The target was a LuxR family transcriptional regulator from Streptomyces. Its binding site combined a largely hydrophobic helical surface with the loops on either side.

Target sequence: MSETETPYAAPARAPGGPHWKPALGRVGRLTPREQETFLLLAEGLSNESMAQRLHVTERTVRAHVAAVMEKLELSSRLAVCLASYAFATEGIPRPV

Starting minibinder, 94 residues: SEERERLIRRLAKFLYRLIRNVFEDGKEPIREAIRDISDFLRYYFRRNGYSGAETAEERRAKASLLAEIPASAEEFHEKLFAAEEEILRRKAEQ

Here is the predicted structure of the unmutated complex.
């Protein structure tokens, strides 16, 4: 019967790692405010918690996250959070 | 070793929060979220010297890792398991 070991077929992603990994080279595109938001995403916080940490509204957090996603060329919040965690734990910024 | 355990605990807390806050908001497709997390774990473990993970073996290694997470991460284990069960249930309904 099923020779697959997973309940779904994983699509072929870019060779050489996760689809969010190239975003690590784009962090230099972020403004200082956008970098603050990006780094905070590594904590896995809700928009409400991030708004409290940054002393802004949730609407402002959503706008900053959207700008980060656009500049890093990522289409999901989950991917941005994963990229942020990798960036923070690897500690190597990439020049533009 | 002790450093590896600390890194794993930190990772588990991050993933627990991520699933609770991002995934429970219902903004991400469950199937896509599971795939992204699995790819991240594969990347992270390979960089930290854990080898031998493949598609099915990666699922087993992930489950084994979660079983060694401290008791504070028990909700993470239950939430991840429940999410996989829900994906299978929704798949059967399609």
């Amino acid at each position: 019967m099923s020779e697959t070991e997973t309940p779904y077929a994983a699509p072929a992603r870019a060779p050489g790692g996760p689809h969010w990994k190239p975003a690590l080279g784009r962090v230099g595109r972020l403004t200082p405010r956008e970098q603050e938001t990006f780094l905070l995403l590594a904590e896995g916080l809700s928009n409400e918690s991030m708004a409290q940490r940054l002393h802004v509204t949730e609407r402002t957090v959503r706008a900053h996250v959207a700008a980060v996603m656009e500049k890093l060329e990522l289409s999901s919040r989950l991917a941005v959070c994963l990229a942020s965690y990798a960036f923070a734990t690897e500690g190597i910024p990439r020049p533009v | 070793s002790e450093e590896r355990e600390r890194l794993i605990r930190r990772l588990a807390k991050f993933l627990y929060r991520l699933i609770r806050n991002v995934f429970e908001d219902g903004k991400e497709p469950i199937r896509e979220a599971i795939r992204d997390i699995s790819d991240f774990l594969r990347y992270y473990f390979r960089r930290n010297g854990y080898s031998g993970a493949e598609t099915a073996e990666e699922r087993r290694a992930k489950a084994s890792l979660l079983a060694e997470i401290p008791a504070s991460a028990e909700e993470f284990h239950e939430k991840l398991f429940a999410a996989e069960e829900e994906i299978l249930r929704r798949k059967a309904e399609q």

Binder helix 1 lay against the target's G44–S46 loop and helical residues L78, C81, L82 and Y85. Helix 2 shared that helical surface and reached target P18–K21 and E90. All structures and binding outcomes described here were computational estimates, and none was measured. Each candidate was compared with its parent, the best design up to that point.

## Candidate 1: R59K and K91R

The substitutions R59K and K91R left predicted binding about the same. Both preserved a positive charge, in helices 3 and 4 respectively, and neither position touched the target steadily before or after. The pose shifted without evident benefit, and the parent was kept.

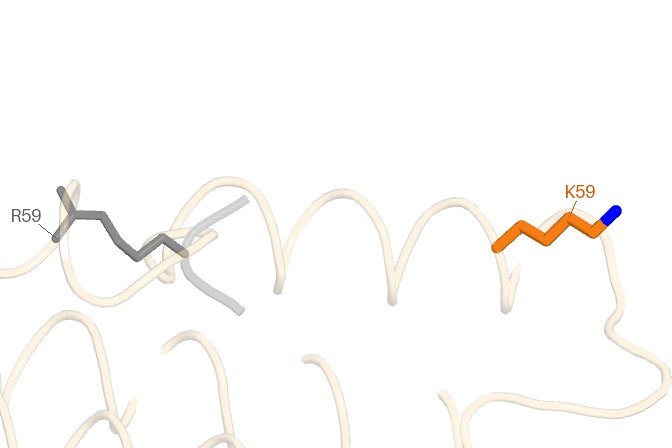
R59K, with the old binder laid onto the new pose, the old side chain gray and the new orange; target residues, blue in other close-ups, were too distant to draw. The close-ups each come from a single predicted structure, whose polar contacts are dashed; the text follows the consensus of the predictions, so the two can differ.

## Candidate 2: Y43I and R59H

Combining Y43I with R59H gave a poorer predicted binder. On helix 2, Y43 had rested against target P18, W20 and K21, whereas isoleucine reached only W20. Binder D36 also lost its hydrogen bond to target H19. Since position 59 made no steady contact, loss of the broad aromatic ring was the likelier cause. Neither substitution was kept.

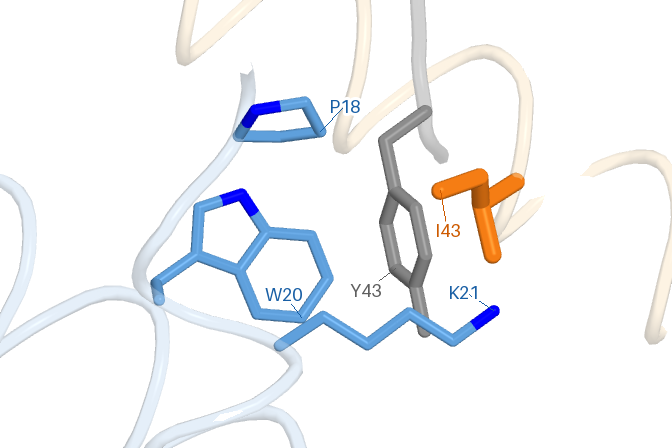
Y43I beside target P18, W20 and K21.

## Candidate 3: N21L

N21L was predicted to boost binding. The helix 1 asparagine had touched target L45 and S46 and hydrogen-bonded to the backbone of G44. Leucine gave up that bond but packed against all three residues, suggesting that nonpolar coverage of this loop was worth more than the polar contact. This candidate became the parent.

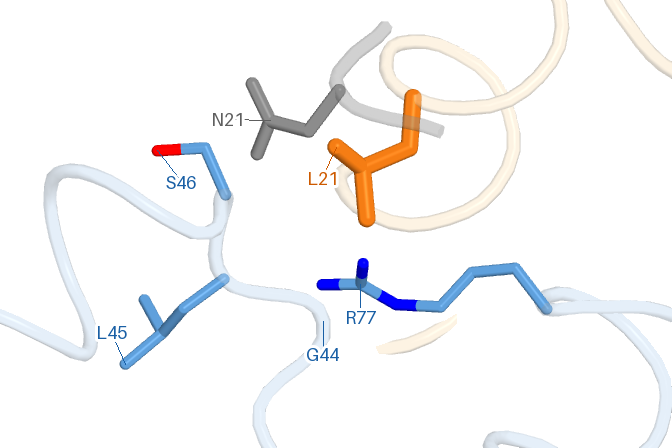
N21L with target G44, L45, S46 and R77.

## Candidate 4: E3V and L18W

Together, E3V and L18W were expected to reduce affinity sharply. In the parent's helix 1, E3 only grazed target V96, while L18 nestled among target L78, C81 and L82. The candidate could not be placed reliably on the target, so its contacts were unknown, but tryptophan was plausibly too bulky for that space. The parent stood.

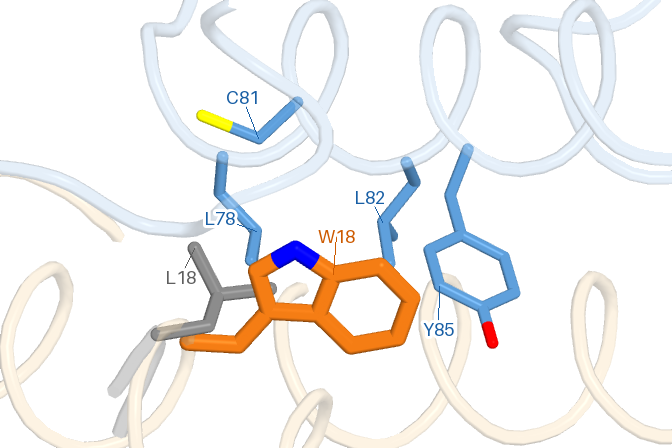
L18W laid onto the earlier design's pose, with target L78, C81, L82 and Y85.

## Candidate 5: L7K and D36E

The candidate carrying L7K and D36E was a better predicted binder. Position 7 in helix 1 merely brushed target Y85 with either side chain. On helix 2, E36 retained the hydrogen bond to target H19 and the contact with L78, and added packing against H19. Glutamate's extra methylene may have improved the fit, although the substitutions were not tested separately. Both were carried forward.

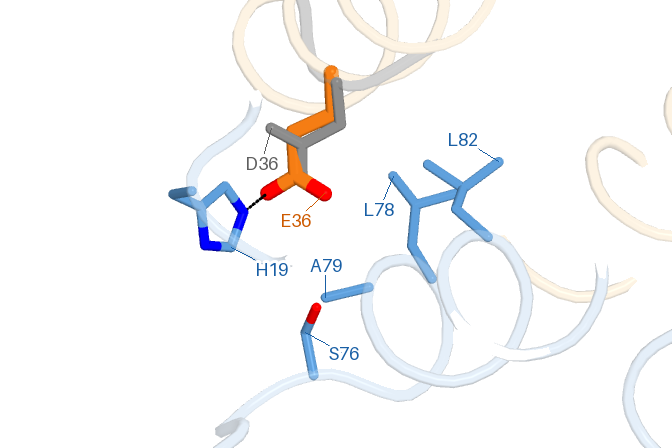
D36E near target H19, L78 and L82.

## Candidate 6: L11A

L11A was predicted to diminish binding. Like leucine, alanine at this helix 1 position touched target Y85 and made a backbone hydrogen bond to it. The smaller side chain may have buried less surface, but the preserved contacts offered no clear explanation. The parent was retained.

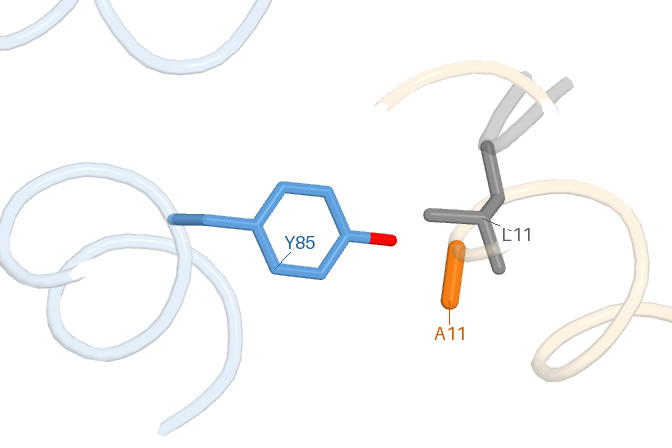
L11A beside target Y85.

## Candidate 7: L11A and E58L

Pairing L11A with E58L produced a far better predicted binder. A11 again preserved the contacts with target Y85, and position 58 in helix 3 had no steady target contact as either residue. Elsewhere, binder Y44 gained a hydrogen bond to target T89 and binder I37 regained contact with target L78, while some other packing was lost.

Because L11A alone had been unfavorable, the gain pointed to E58L, at least alongside A11. Leucine may have acted indirectly through the binder's own helix packing, though the contacts did not establish this. Both substitutions entered the new parent.

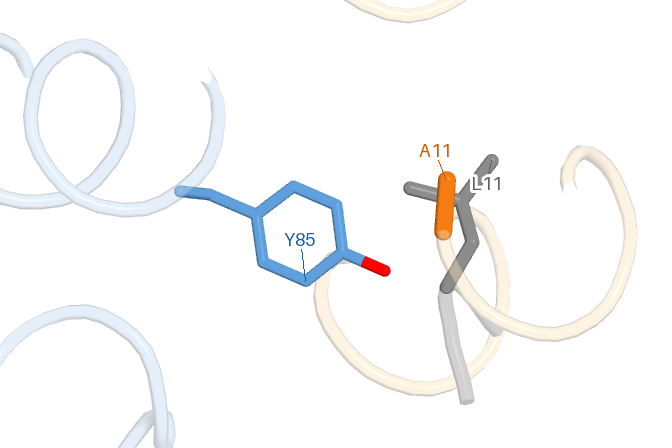
L11A in the double substitution, with target Y85.

## Candidate 8: E28H and F40L

A large drop in affinity was expected from E28H with F40L. Loop position 28 still touched target L78. On helix 2, F40 had spanned target W20, L82 and Y85, but leucine missed Y85. The pose shifted, binder A11 lost its hydrogen bond, and binder Y43 left target P18 and W20. This wider rearrangement may have caused the decline, which could not be assigned to either substitution alone. Both were dropped.

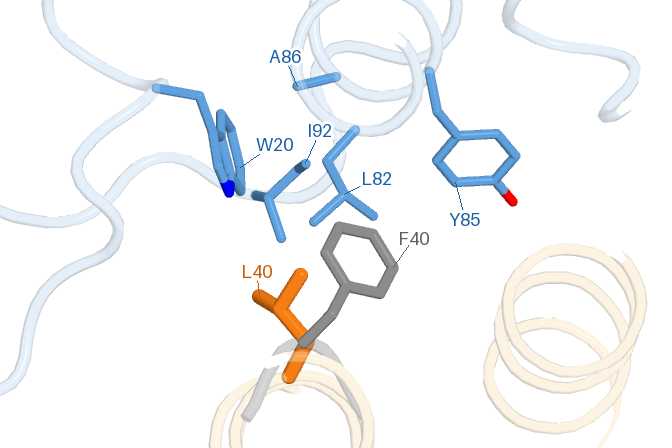
F40L among target W20, L82, Y85 and A86.

## Candidate 9: R10L and L18M

R10L and L18M, both in helix 1, made a poorer predicted binder. Position 10 stayed at the fringe of target Y85. Methionine at 18 kept target L78 and C81 but exchanged L82 for G44, while binder F14 made the opposite exchange. The flexible chain perhaps fitted less snugly than branched leucine. The parent was unchanged.

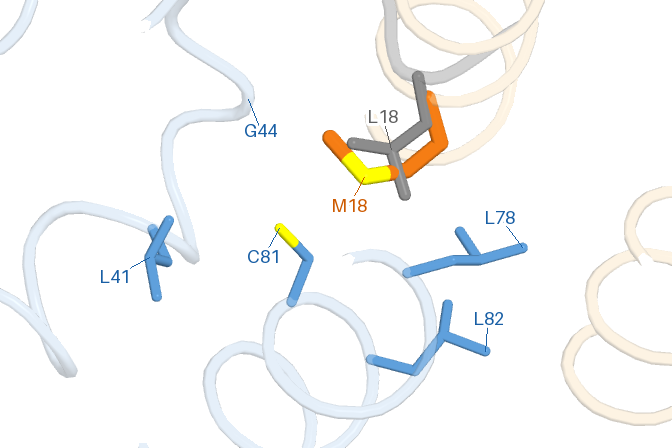
L18M with target G44, L78, C81 and L82.

## Candidate 10: L21Q and E28V

L21Q with E28V was predicted to diminish binding greatly. Glutamine replaced leucine's packing against target L45 and S46 with hydrogen bonds to the G44 and L45 backbone, and binder position 28 moved from target L78 to Y8. As with asparagine at 21, the bonds may not have repaid the cost of stripping water from an amide, although valine could also have contributed. Neither was adopted.

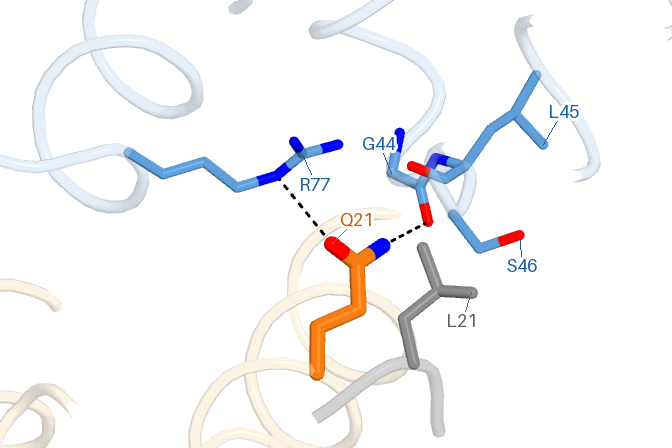
L21Q beside target G44, L45, S46 and R77.

## Candidate 11: E28I and E57P

Expected affinity changed little with E28I and E57P. Isoleucine lost glutamate's contact with target L78, and position 57 in helix 3 remained without a steady contact. The loop contact therefore seemed dispensable, or was offset by gains such as a hydrogen bond from binder E32 to target S76. The parent was kept.

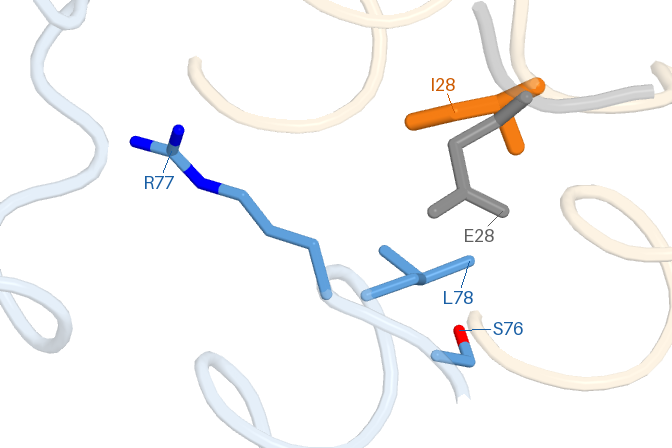
E28I near target S76, R77 and L78.

## Candidate 12: E36L and F40L

E36L and F40L yielded a much poorer predicted binder. L36 lay against target L78 and L82, but its nonpolar side chain could not hydrogen-bond to H19. L40 retained only target L82. The pose shifted, separating binder A11 from target Y85 and binder L21 from target L45. Losing a polar anchor may have compounded the change at 40, and the pair was discarded.

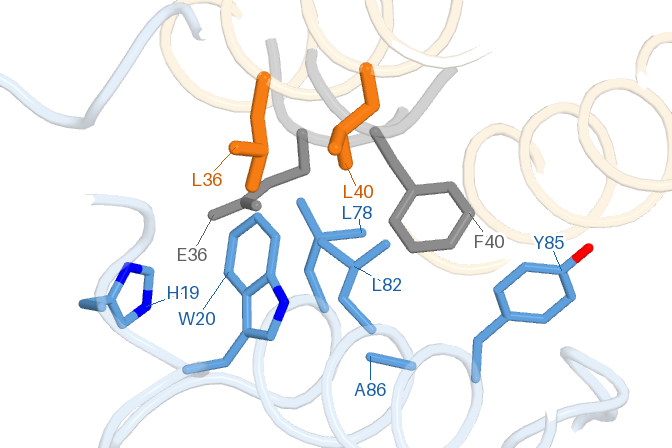
E36L and F40L with target H19, W20, L78, L82 and Y85.

## Candidate 13: F14I

F14I alone was expected to reduce affinity severely. From helix 1, phenylalanine had reached target A42, E43, G44, C81 and Y85, whereas isoleucine touched only E43 and Y85. The flat ring apparently bridged two target segments that a shorter, branched side chain covered poorly. F14 was retained.

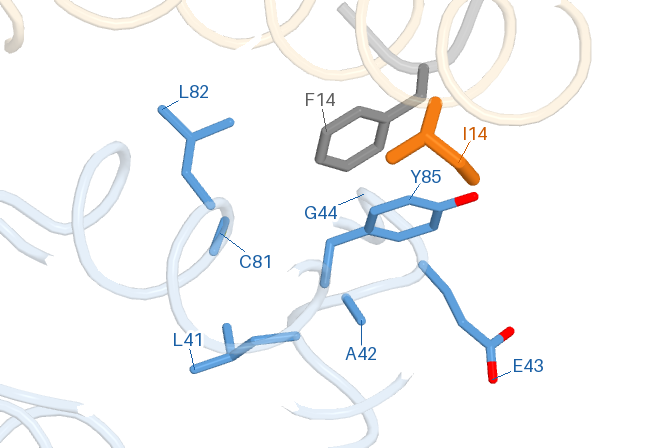
F14I among target A42, E43, G44, C81 and Y85.

## Candidate 14: F14L and R17H

Predicted binding fell steeply with F14L and R17H. Leucine, like isoleucine, reached only target E43 and Y85, again suggesting a need for the ring. One helical turn away, histidine kept arginine's contact with target G44 but lost its hydrogen bond to the E43 backbone, possibly adding to the penalty. Neither was carried forward.

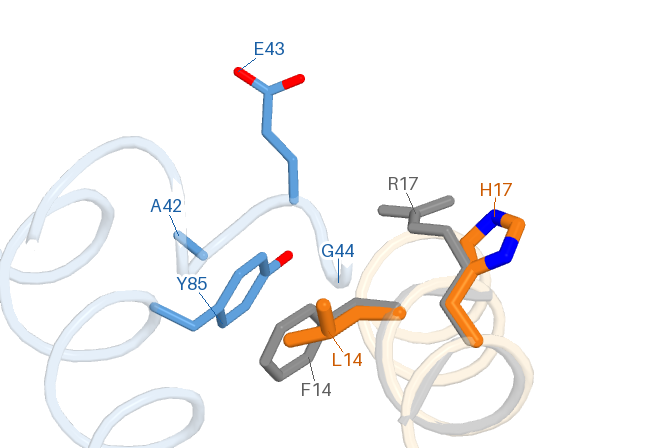
F14L and R17H, with the old binder laid onto the new pose, beside target A42, E43, G44 and Y85.

## Candidate 15: E28I and Y44V

The combination of E28I and Y44V was a far poorer predicted binder. Position 28 stayed against target L78. On helix 2, Y44 had touched target Y85 and hydrogen-bonded to T89, but valine made no steady contact. Since E28I had been tolerated in candidate 11, removal of tyrosine's ring and hydroxyl was the probable cause. The parent stood.

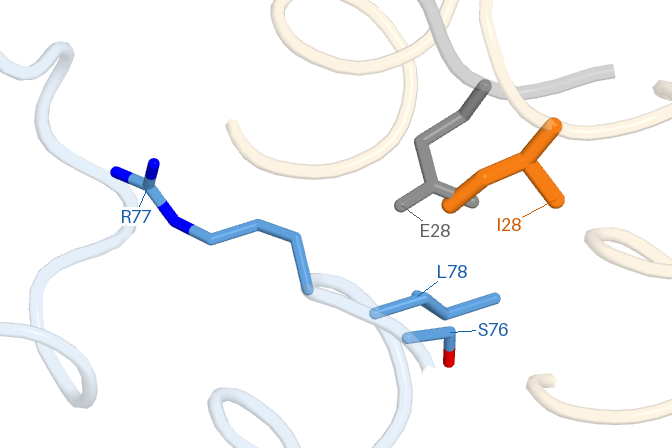
E28I alongside target S76, R77 and L78.

## Candidate 16: F40A

F40A was predicted to leave binding essentially unchanged. Alanine kept target L82 but lost W20 and Y85, while binder Y43 gained a possibly compensating hydrogen bond to target K21. Loss of the F40 ring alone therefore could not explain the two F40L results. Binder Y44 also lost its bond to target T89, suggesting that this bond was not essential. The substitution was not adopted.

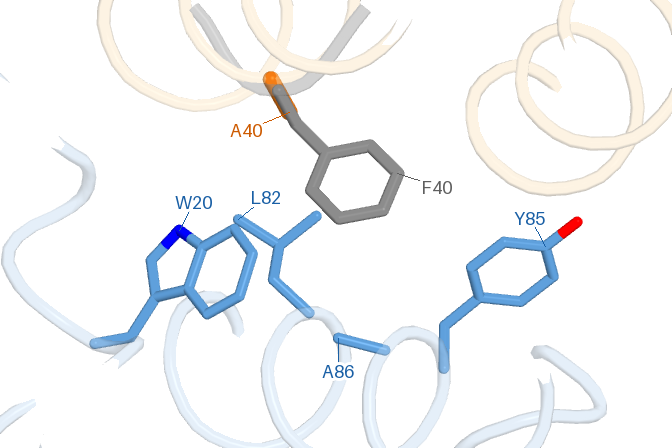
F40A with target W20, L82, Y85 and A86.

## The resulting design

Candidate 7 was the best overall and a far better predicted binder than the start, with a confidently modelled interface. It carried L7K, L11A, N21L, D36E and E58L.

Final sequence: SEERERKIRRAAKFLYRLIRLVFEDGKEPIREAIREISDFLRYYFRRNGYSGAETAELRRAKASLLAEIPASAEEFHEKLFAAEEEILRRKAEQ

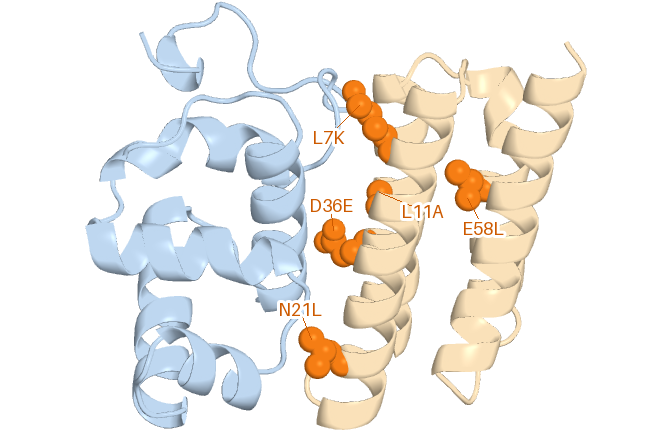
The final complex, with the target pale blue, the binder pale orange and side chains differing from the start as orange spheres.

On binder helix 1, the predictions favored an aromatic F14 bridging target A42–G44, C81 and Y85, a leucine at 18 against target L78, C81 and L82, and a nonpolar L21 over target L45 and S46. On helix 2, they favored E36 reaching target H19, a tyrosine at 43 against target P18 and W20, and another at 44 against target Y85. Away from the interface, they favored L58 in combination with A11, though A11 alone was unfavorable.

Binder positions 28 and 40 tolerated isoleucine and alanine, respectively. The predictions argued against aliphatic replacements for the rings at 14, 43 and 44, tryptophan or methionine at 18, amides at 21, and leucine at 36 or 40, although most of these cautions rested on paired substitutions.